Engineer: What surface does the binder cover on this target, a dihydrofolate reductase family protein from Desulfosarcina?

The target sequence is AGVMIMGSTTFDTIGRVLPGRKTIVMTRNLDRRSDRDDLEFTQAPPEQIIAELASQGYEEAVVVGGAKINQLFAAKGLIDELILTLSPFAFGTGLSIFSGAVDLKLALKSFCQIDENTLCVRYRVIHPK

The starting binder, an 87-residue minibinder, is GKKRRIIMIGTIFEFSEEGLESLLDRLEKLVKNDGNPDIGYAFLAAVLAFIRNNEPPSEEERRRYQEKLDELFDLLAERILRELRRR

Modelled complex:
């Protein structure tokens, strides 16, 4: 079983829970509540979320953004792998996958070509020490 | 250690609206036919980019947009269930 972790803007945009996975929505809004067993709204920091998931027996979680949520996990050195789709379009503007500066050292783990011009890459994050 | 694995997904470079739709069509076929779990993650990242890049201009287009999202999420759920059965 798996977990998806996302920000409230991302959750509000998709508007549903993906069956078969637990969804954790990070939000500053204390009034957000869920009656569902597979959906949780939280103000907990990333380290606490990970500890709680581990105590519940979850071995894997996927952080699906947005950029601020990605940044929170990256800044604390909590990301173990990145799976990135390289789009065949380059623009001079757009949303970054991180909201601020990051310094991640990556080792290529695998890749596949999705179509003629699109690549999916999986990196392992090399943690200091 | 015996720590949990935290995977972040995302896309590099922006999607144009037409490029994203073409990518989603390709990923849909690959998700149905390919056993590589990373294609499922690429599909999820593309769906989330599609959500952020599409603002339907009318109520009718909003319904079509929502129908497309439902189809994409159903495909993703089936892929996840298949991967859970494998391990």
């Amino acid at each position: 079983a798996g977990v998806m972790i996302m920000g409230s803007t991302t959750f509000d945009t998709i508007g549903r829970v993906l069956p078969g996975r637990k969804t954790i929505v990070m939000t500053r809004n204390l009034d957000r509540r869920s009656d569902r067993d597979d959906l949780e709204f939280t103000q907990a920091p990333p380290e606490q979320i990970i500890a709680e998931l581990a105590s519940q027996g979850y071995e894997e979680a996927v952080v699906v953004g947005g950029a601020k949520i990605n940044q929170l996990f990256a800044a604390k050195g909590l990301i173990d792998e990145l799976i990135l789709t390289l789009s065949p379009f380059a623009f001079g503007t757009g949303l970054s996958i991180f909201s601020g500066a990051v310094d991640l050292k990556l080792a290529l783990k695998s890749f596949c070509q999705i179509d003629e011009n699109t690549l999916c890459v999986r990196y392992r994050v090399i943690h200091p020490k | 250690g015996k720590k949990r694995r935290i995977i972040m997904i995302g896309t590099i470079f922006e999607f144009s609206e037409e490029g994203l739709e073409s990518l989603l069509d390709r990923l849909e076929k690959l998700v149905k036919n390919d056993g590589n779990p990373d294609i499922g993650y690429a599909f999820l990242a593309a769906v989330l980019a599609f959500i952020r890049n599409n603002e339907p201009p009318s109520e009718e287009e909003r319904r079509r947009y929502q129908e497309k999202l439902d189809e994409l999420f159903d495909l993703l759920a089936e892929r996840i269930l298949r991967e859970l059965r494998r391990r």

Analyst: Mostly two beta strands, around target Val62 and Ile83, plus neighbouring loops and helices. The binder's strand lies between them and pairs with both, while its third helix rests near target Arg16 and Pro19. Every structure and effect on binding here is a computed prediction of the interface, with nothing measured.

Engineer: What happens if the binder changes leucine 27 to isoleucine and leucine 48 to asparagine?

Analyst: The pair is predicted to be neutral, so the starting binder remains the working design. Position 27, in the first helix, makes no consistent target contact either way. In the second helix, Leu48 packs against target Ile14, whereas the polar Asn48 meets target Thr13.

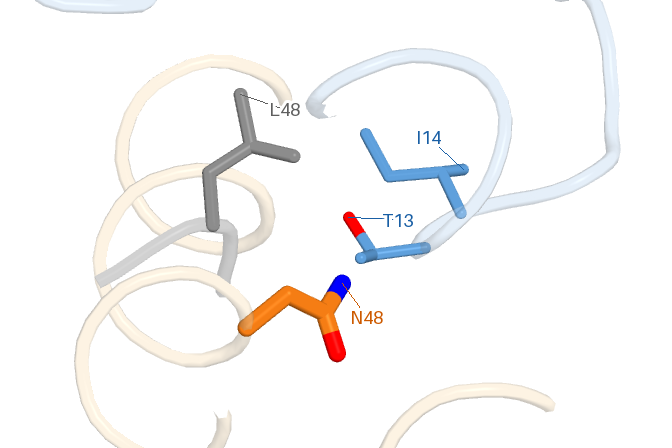
Leucine 48 to asparagine near target Thr13 and Ile14, with the old binder overlaid on the new pose, the old side chain gray, the new orange and target residues blue. These views use one predicted model apiece and draw its polar contacts as dashes; only those that persist from model to model count as bonds in the text.

Engineer: And isoleucine 39 to asparagine with isoleucine 51 to valine?

Analyst: That ranks worse, and the binder cannot be placed reliably. Neither of these second-helix isoleucines consistently touches the target in the working design, so the contacts offer no explanation.

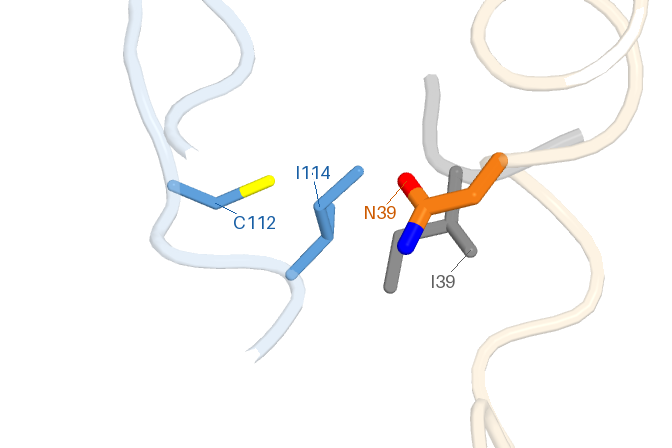
Isoleucine 39 to asparagine, with target Cys112 and Ile114.

Engineer: What about arginine 5 to lysine and leucine 30 to methionine?

Analyst: The variant scores level with the working design and is not adopted. On the binder's strand, Arg5 forms salt bridges with target Glu60 and Glu81. Lysine keeps the Glu81 bridge and the backbone pairing, but sits near the like-charged target Arg122. In the first helix, Met30 packs against target Ile114 as leucine does.

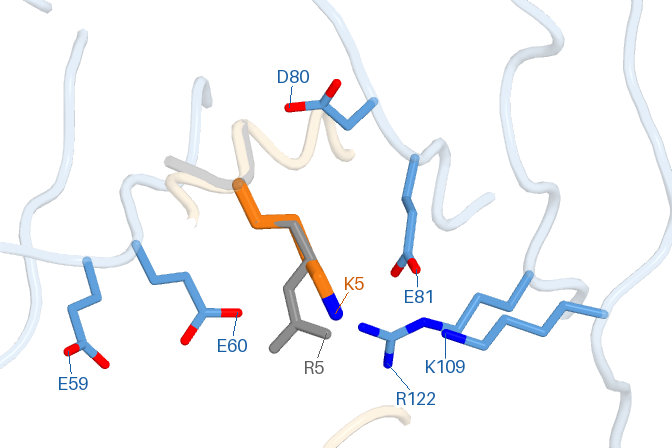
Arginine 5 to lysine, with target Glu60, Glu81, Lys109 and Arg122.

Engineer: Suppose we combine isoleucine 9 to phenylalanine, arginine 26 to glutamine, phenylalanine 73 to alanine and leucine 84 to phenylalanine.

Analyst: This is predicted to weaken binding and leaves the pose uncertain. Binder Ile9 fits against target Val62 and Ile83, where a ring may be awkward. Alanine also removes the third helix's Phe73 ring from target Ile14, Arg16 and Leu18. Binder Arg26 and Leu84 only graze the target, but no single change can be blamed.

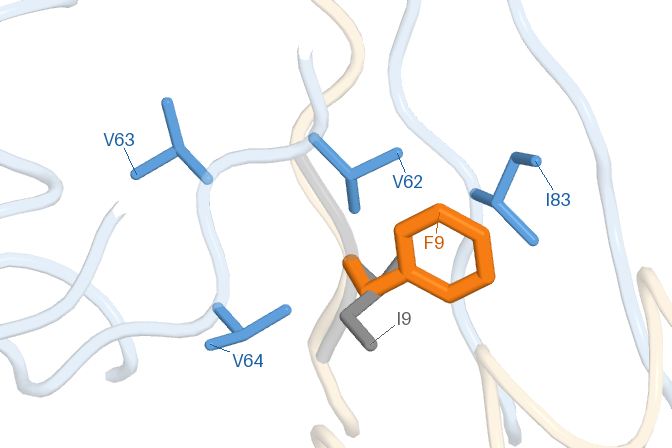
Isoleucine 9 to phenylalanine, with target Val62, Val64 and Ile83.

Engineer: How about arginine 5 to tyrosine, serine 16 to tyrosine and tyrosine 41 to arginine?

Analyst: It underperforms in silico, with no trustworthy pose. Tyrosine cannot replace Arg5's salt bridges to the target glutamates, which is one possible cause. The variant also adds bulk where the binder's loop residue Ser16 meets target Phe91, and charge at second-helix position 41, which so far has no consistent contact.

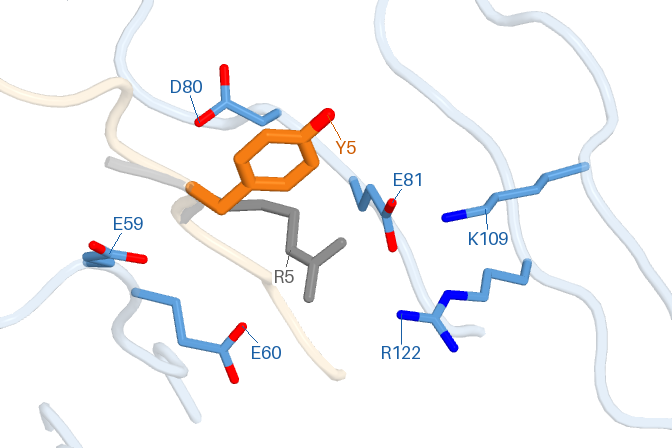
Arginine 5 to tyrosine, with target Glu60, Asp80 and Glu81.

Engineer: What do isoleucine 6 to valine and threonine 11 to histidine do?

Analyst: Together they are predicted to strengthen binding, and this becomes the working design. Both are on the binder's strand. Val6 preserves the packing against target Ile50 and Ile79 and the backbone bonds to target Asp80 and Glu81. Thr11 only brushes target Thr85, whereas the longer His11 packs and hydrogen-bonds there. That may explain the gain, though neither change appears alone.

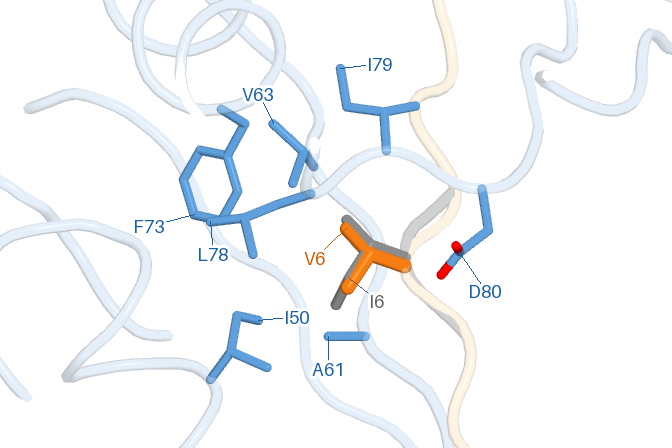
Isoleucine 6 to valine, with target Ile50, Ile79 and Asp80.

Engineer: Consider isoleucine 39 to tryptophan, tyrosine 41 to alanine and leucine 81 to tyrosine.

Analyst: That scores far below the working design, and its placement is unreliable. In the current working design, binder Ile39 packs against target Ile83, Tyr41 covers target Met4, Met6, Ile14 and Leu18, and the third helix's Leu81 touches target Pro19. Alanine probably leaves a hydrophobic gap, while the two new rings may crowd their neighbours.

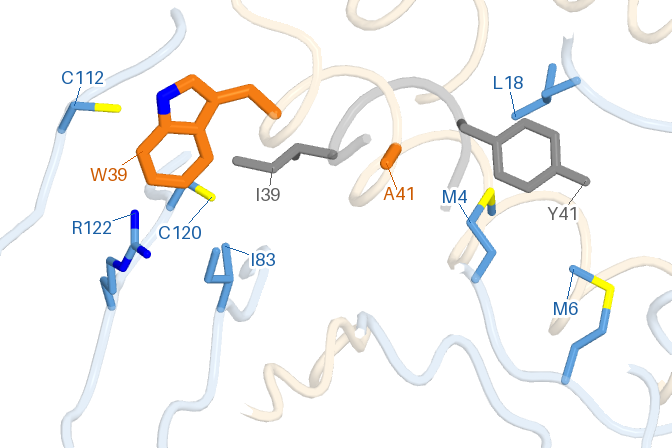
Tyrosine 41 to alanine and isoleucine 39 to tryptophan, with target Met4, Met6, Leu18 and Ile83.

Engineer: And lysine 3 to phenylalanine with glycine 10 to alanine?

Analyst: The pair is predicted to be beneficial and is carried forward. In the binder's opening loop, Lys3 hardly reaches target Glu59, while Phe3 lies against target Ile50, Leu53, Ala54 and the stretch from Tyr58 to Ala61. Ala10 keeps the strand's backbone bonds and adds a methyl group against target Ile97. Both plausibly help by covering hydrophobic surface.

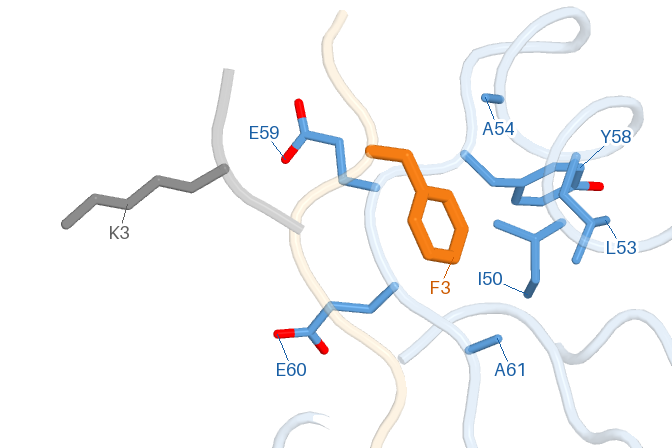
Lysine 3 to phenylalanine near target Ile50, Leu53, Ala54 and Tyr58, with the old binder overlaid on the new pose.

Engineer: What of isoleucine 7 to valine and alanine 77 to leucine?

Analyst: This variant ranks worse. On the strand, Val7 retains isoleucine's contacts with target Glu81 and Ile83. Leu77 still touches target Pro19, but its bulk may shift the third helix: binder Asp70 loses its salt bridge to target Arg16, and binder Ile80 leaves target Gly20 and Arg21.

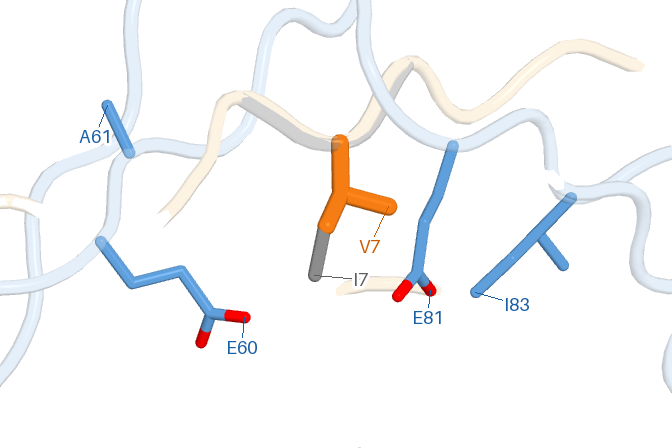
Isoleucine 7 to valine, with target Glu60, Glu81 and Ile83.

Engineer: Take isoleucine 7 to leucine, isoleucine 9 to phenylalanine, arginine 26 to lysine and leucine 84 to histidine.

Analyst: The combination is predicted to be strongly deleterious. Binder Phe9 loses isoleucine's packing against target Val62, and His84 loses leucine's against target Gly20. Leu7 keeps its pairing, and Lys26 gains a salt bridge to target Asp115. The lost packing may outweigh that gain, and leucine also favors strands less than isoleucine does.

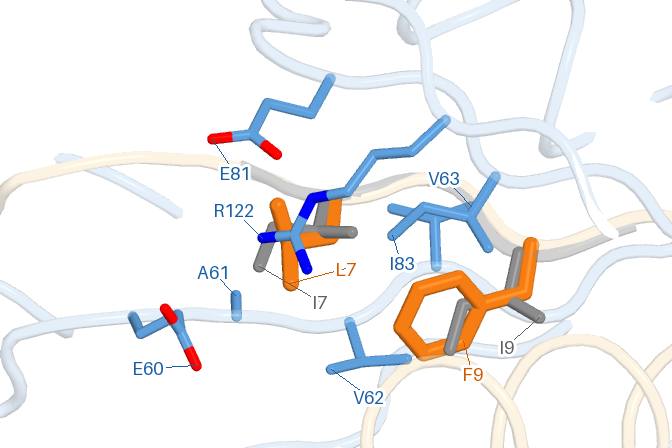
Isoleucine 7 to leucine and isoleucine 9 to phenylalanine, with target Glu60, Val62 and Ile83.

Engineer: How do methionine 8 to leucine, asparagine 33 to arginine and isoleucine 80 to alanine fare?

Analyst: They outperform the working design in silico and are kept. The strand's Leu8 holds methionine's contacts with target Asn70, Ile79, Leu82 and Phe98, and adds target Val63. In the first helix, Arg33 hydrogen-bonds to the backbone of target Ile114, which asparagine only skims. Ala80 trades target Leu18, Gly20 and Arg21 for Pro19. The credit cannot be divided.

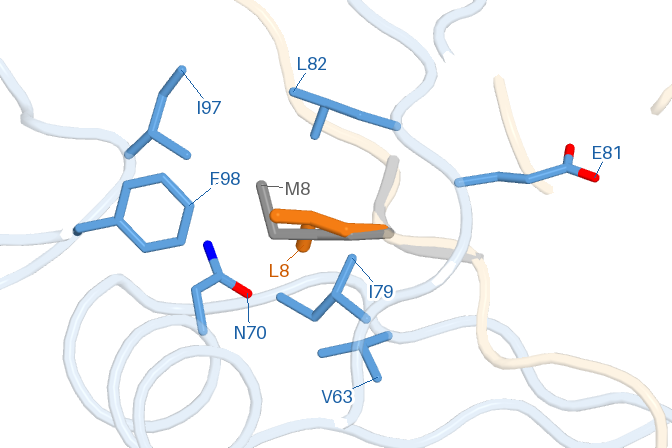
Methionine 8 to leucine, with target Val63, Asn70, Ile79, Leu82 and Phe98.

Engineer: What about isoleucine 7 to valine, phenylalanine 13 to methionine, glycine 19 to asparagine and aspartate 34 to leucine?

Analyst: This scores above the working design and replaces it. Binder Val7 keeps the same contacts, and loop positions 13 and 19 contribute little contact before or after. In another loop, Asp34 has no consistent partner, whereas Leu34 packs against hydrophobic target Ile114, a plausible source of the gain. Val7's presence here suggests that Leu77 caused the earlier setback, although the background differs.

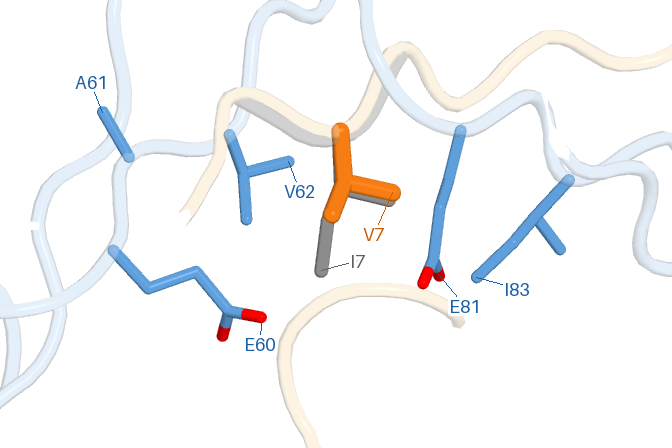
Isoleucine 7 to valine, with target Glu60, Val62, Glu81 and Ile83.

Engineer: And leucine 8 to valine, glutamate 17 to methionine, lysine 29 to phenylalanine and aspartate 38 to tyrosine?

Analyst: These are predicted to weaken binding greatly. The shorter binder Val8 no longer reaches target Asn70 or Phe98, and Met17 loses glutamate's contact with target Phe89. Phe29 and Tyr38 give up salt bridges to target Asp115 and Arg21, respectively. Tyr38 adds packing and a hydrogen bond, apparently without compensating.

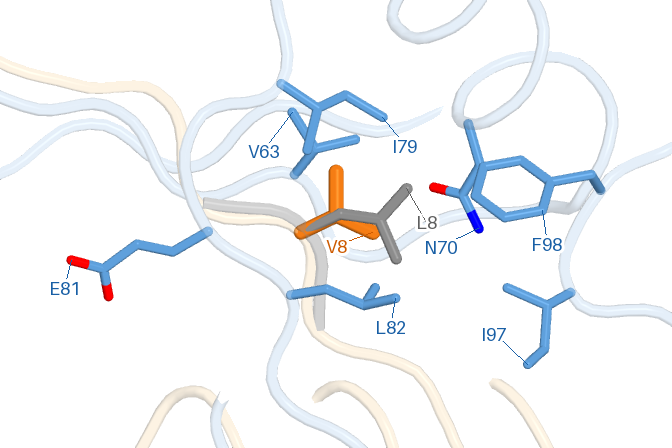
Leucine 8 to valine, with target Val63, Asn70, Leu82 and Phe98.

Engineer: Suppose the changes are lysine 2 to asparagine, isoleucine 9 to valine and proline 37 to histidine.

Analyst: The variant ranks far worse. Binder Asn2 and His37 pick up packing against target Glu59 and Leu18, respectively, and Val9 keeps isoleucine's partners. Binder Lys29 loses its salt bridge to target Asp115, but the contacts at the changed positions do not explain the drop.

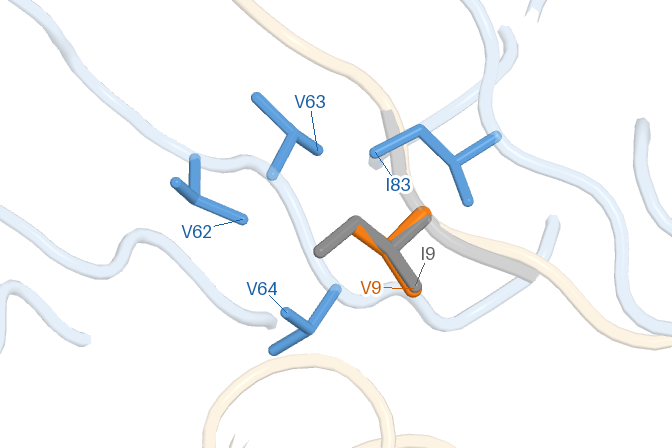
Isoleucine 9 to valine, with target Val62, Val63 and Ile83.

Engineer: And just lysine 2 to asparagine with isoleucine 9 to valine?

Analyst: That also scores far below the working design, so the drop does not require His37. Binder position 2 only grazes the target with either residue. Here Val9 loses target Val62, and binder His11 stops packing against target Thr85, suggesting a less snug strand.

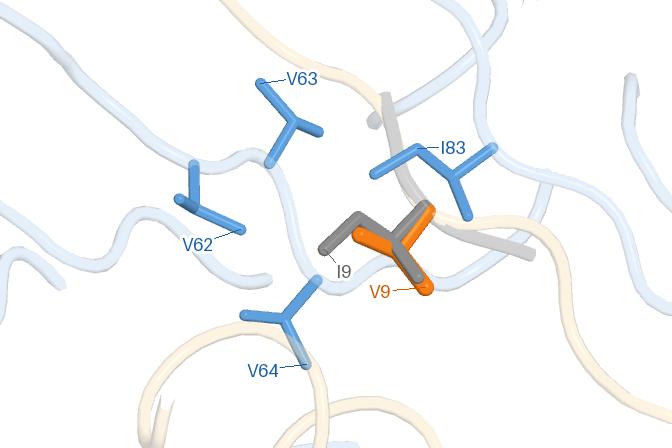
Isoleucine 9 to valine, with target Val62, Val64 and Ile83.

Engineer: What about isoleucine 9 to valine with arginine 26 to leucine?

Analyst: The pair is predicted to be deleterious. In the first helix, Leu26 swaps target Pro88 for Ile114 and cannot make arginine's hydrogen bond to target Thr118. Binder Val9 keeps its partners, yet every variant carrying it ranks worse. Valine may underfill the site, though that change never appears alone.

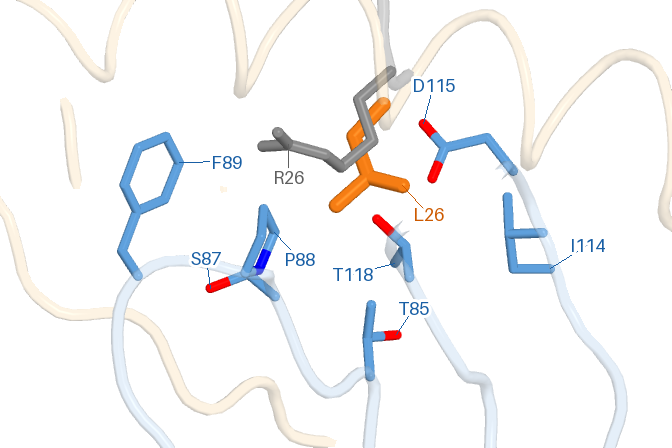
Arginine 26 to leucine, with target Pro88, Ile114 and Thr118.

Engineer: Which design is best overall?

Analyst: The working design that introduced Leu34. It ranks far better than the start, with a confident predicted interface.

Its sequence is GKFRRVVLIAHIMEFSEENLESLLDRLEKLVKRLGNPDIGYAFLAAVLAFIRNNEPPSEEERRRYQEKLDELFDLLAERALRELRRR

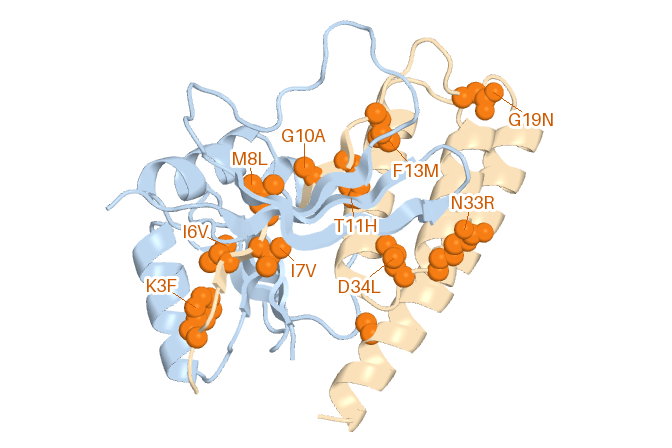
The whole final complex, with the target pale blue, the binder pale orange and side chains that differ from the start as orange spheres.

Engineer: So what does this target want from a binder?

Analyst: The predictions favor a strand paired on both edges, with side chains sized to their sites, although every lesson comes from grouped changes. On the binder, that means valine at 6, valine or isoleucine at 7, leucine at 8 to reach target Phe98, isoleucine at 9 against target Val62 and Ile83, alanine at 10 and a hydrogen-bonding histidine at 11.

Around the strand, they favor aromatic rings at binder positions 3, 41 and 73, and a hydrophobic residue at 34 beside arginine at 33, both against target Ile114. Positive charge at 5 and 29 suits the target's acidic residues, while aspartate at 38 and 70 suits its arginines. The predictions argue against resizing Ile9, shortening Leu8, adding bulk at 39 or 77, stripping the rings at 41 or 73, and trading salt bridges for aromatic packing.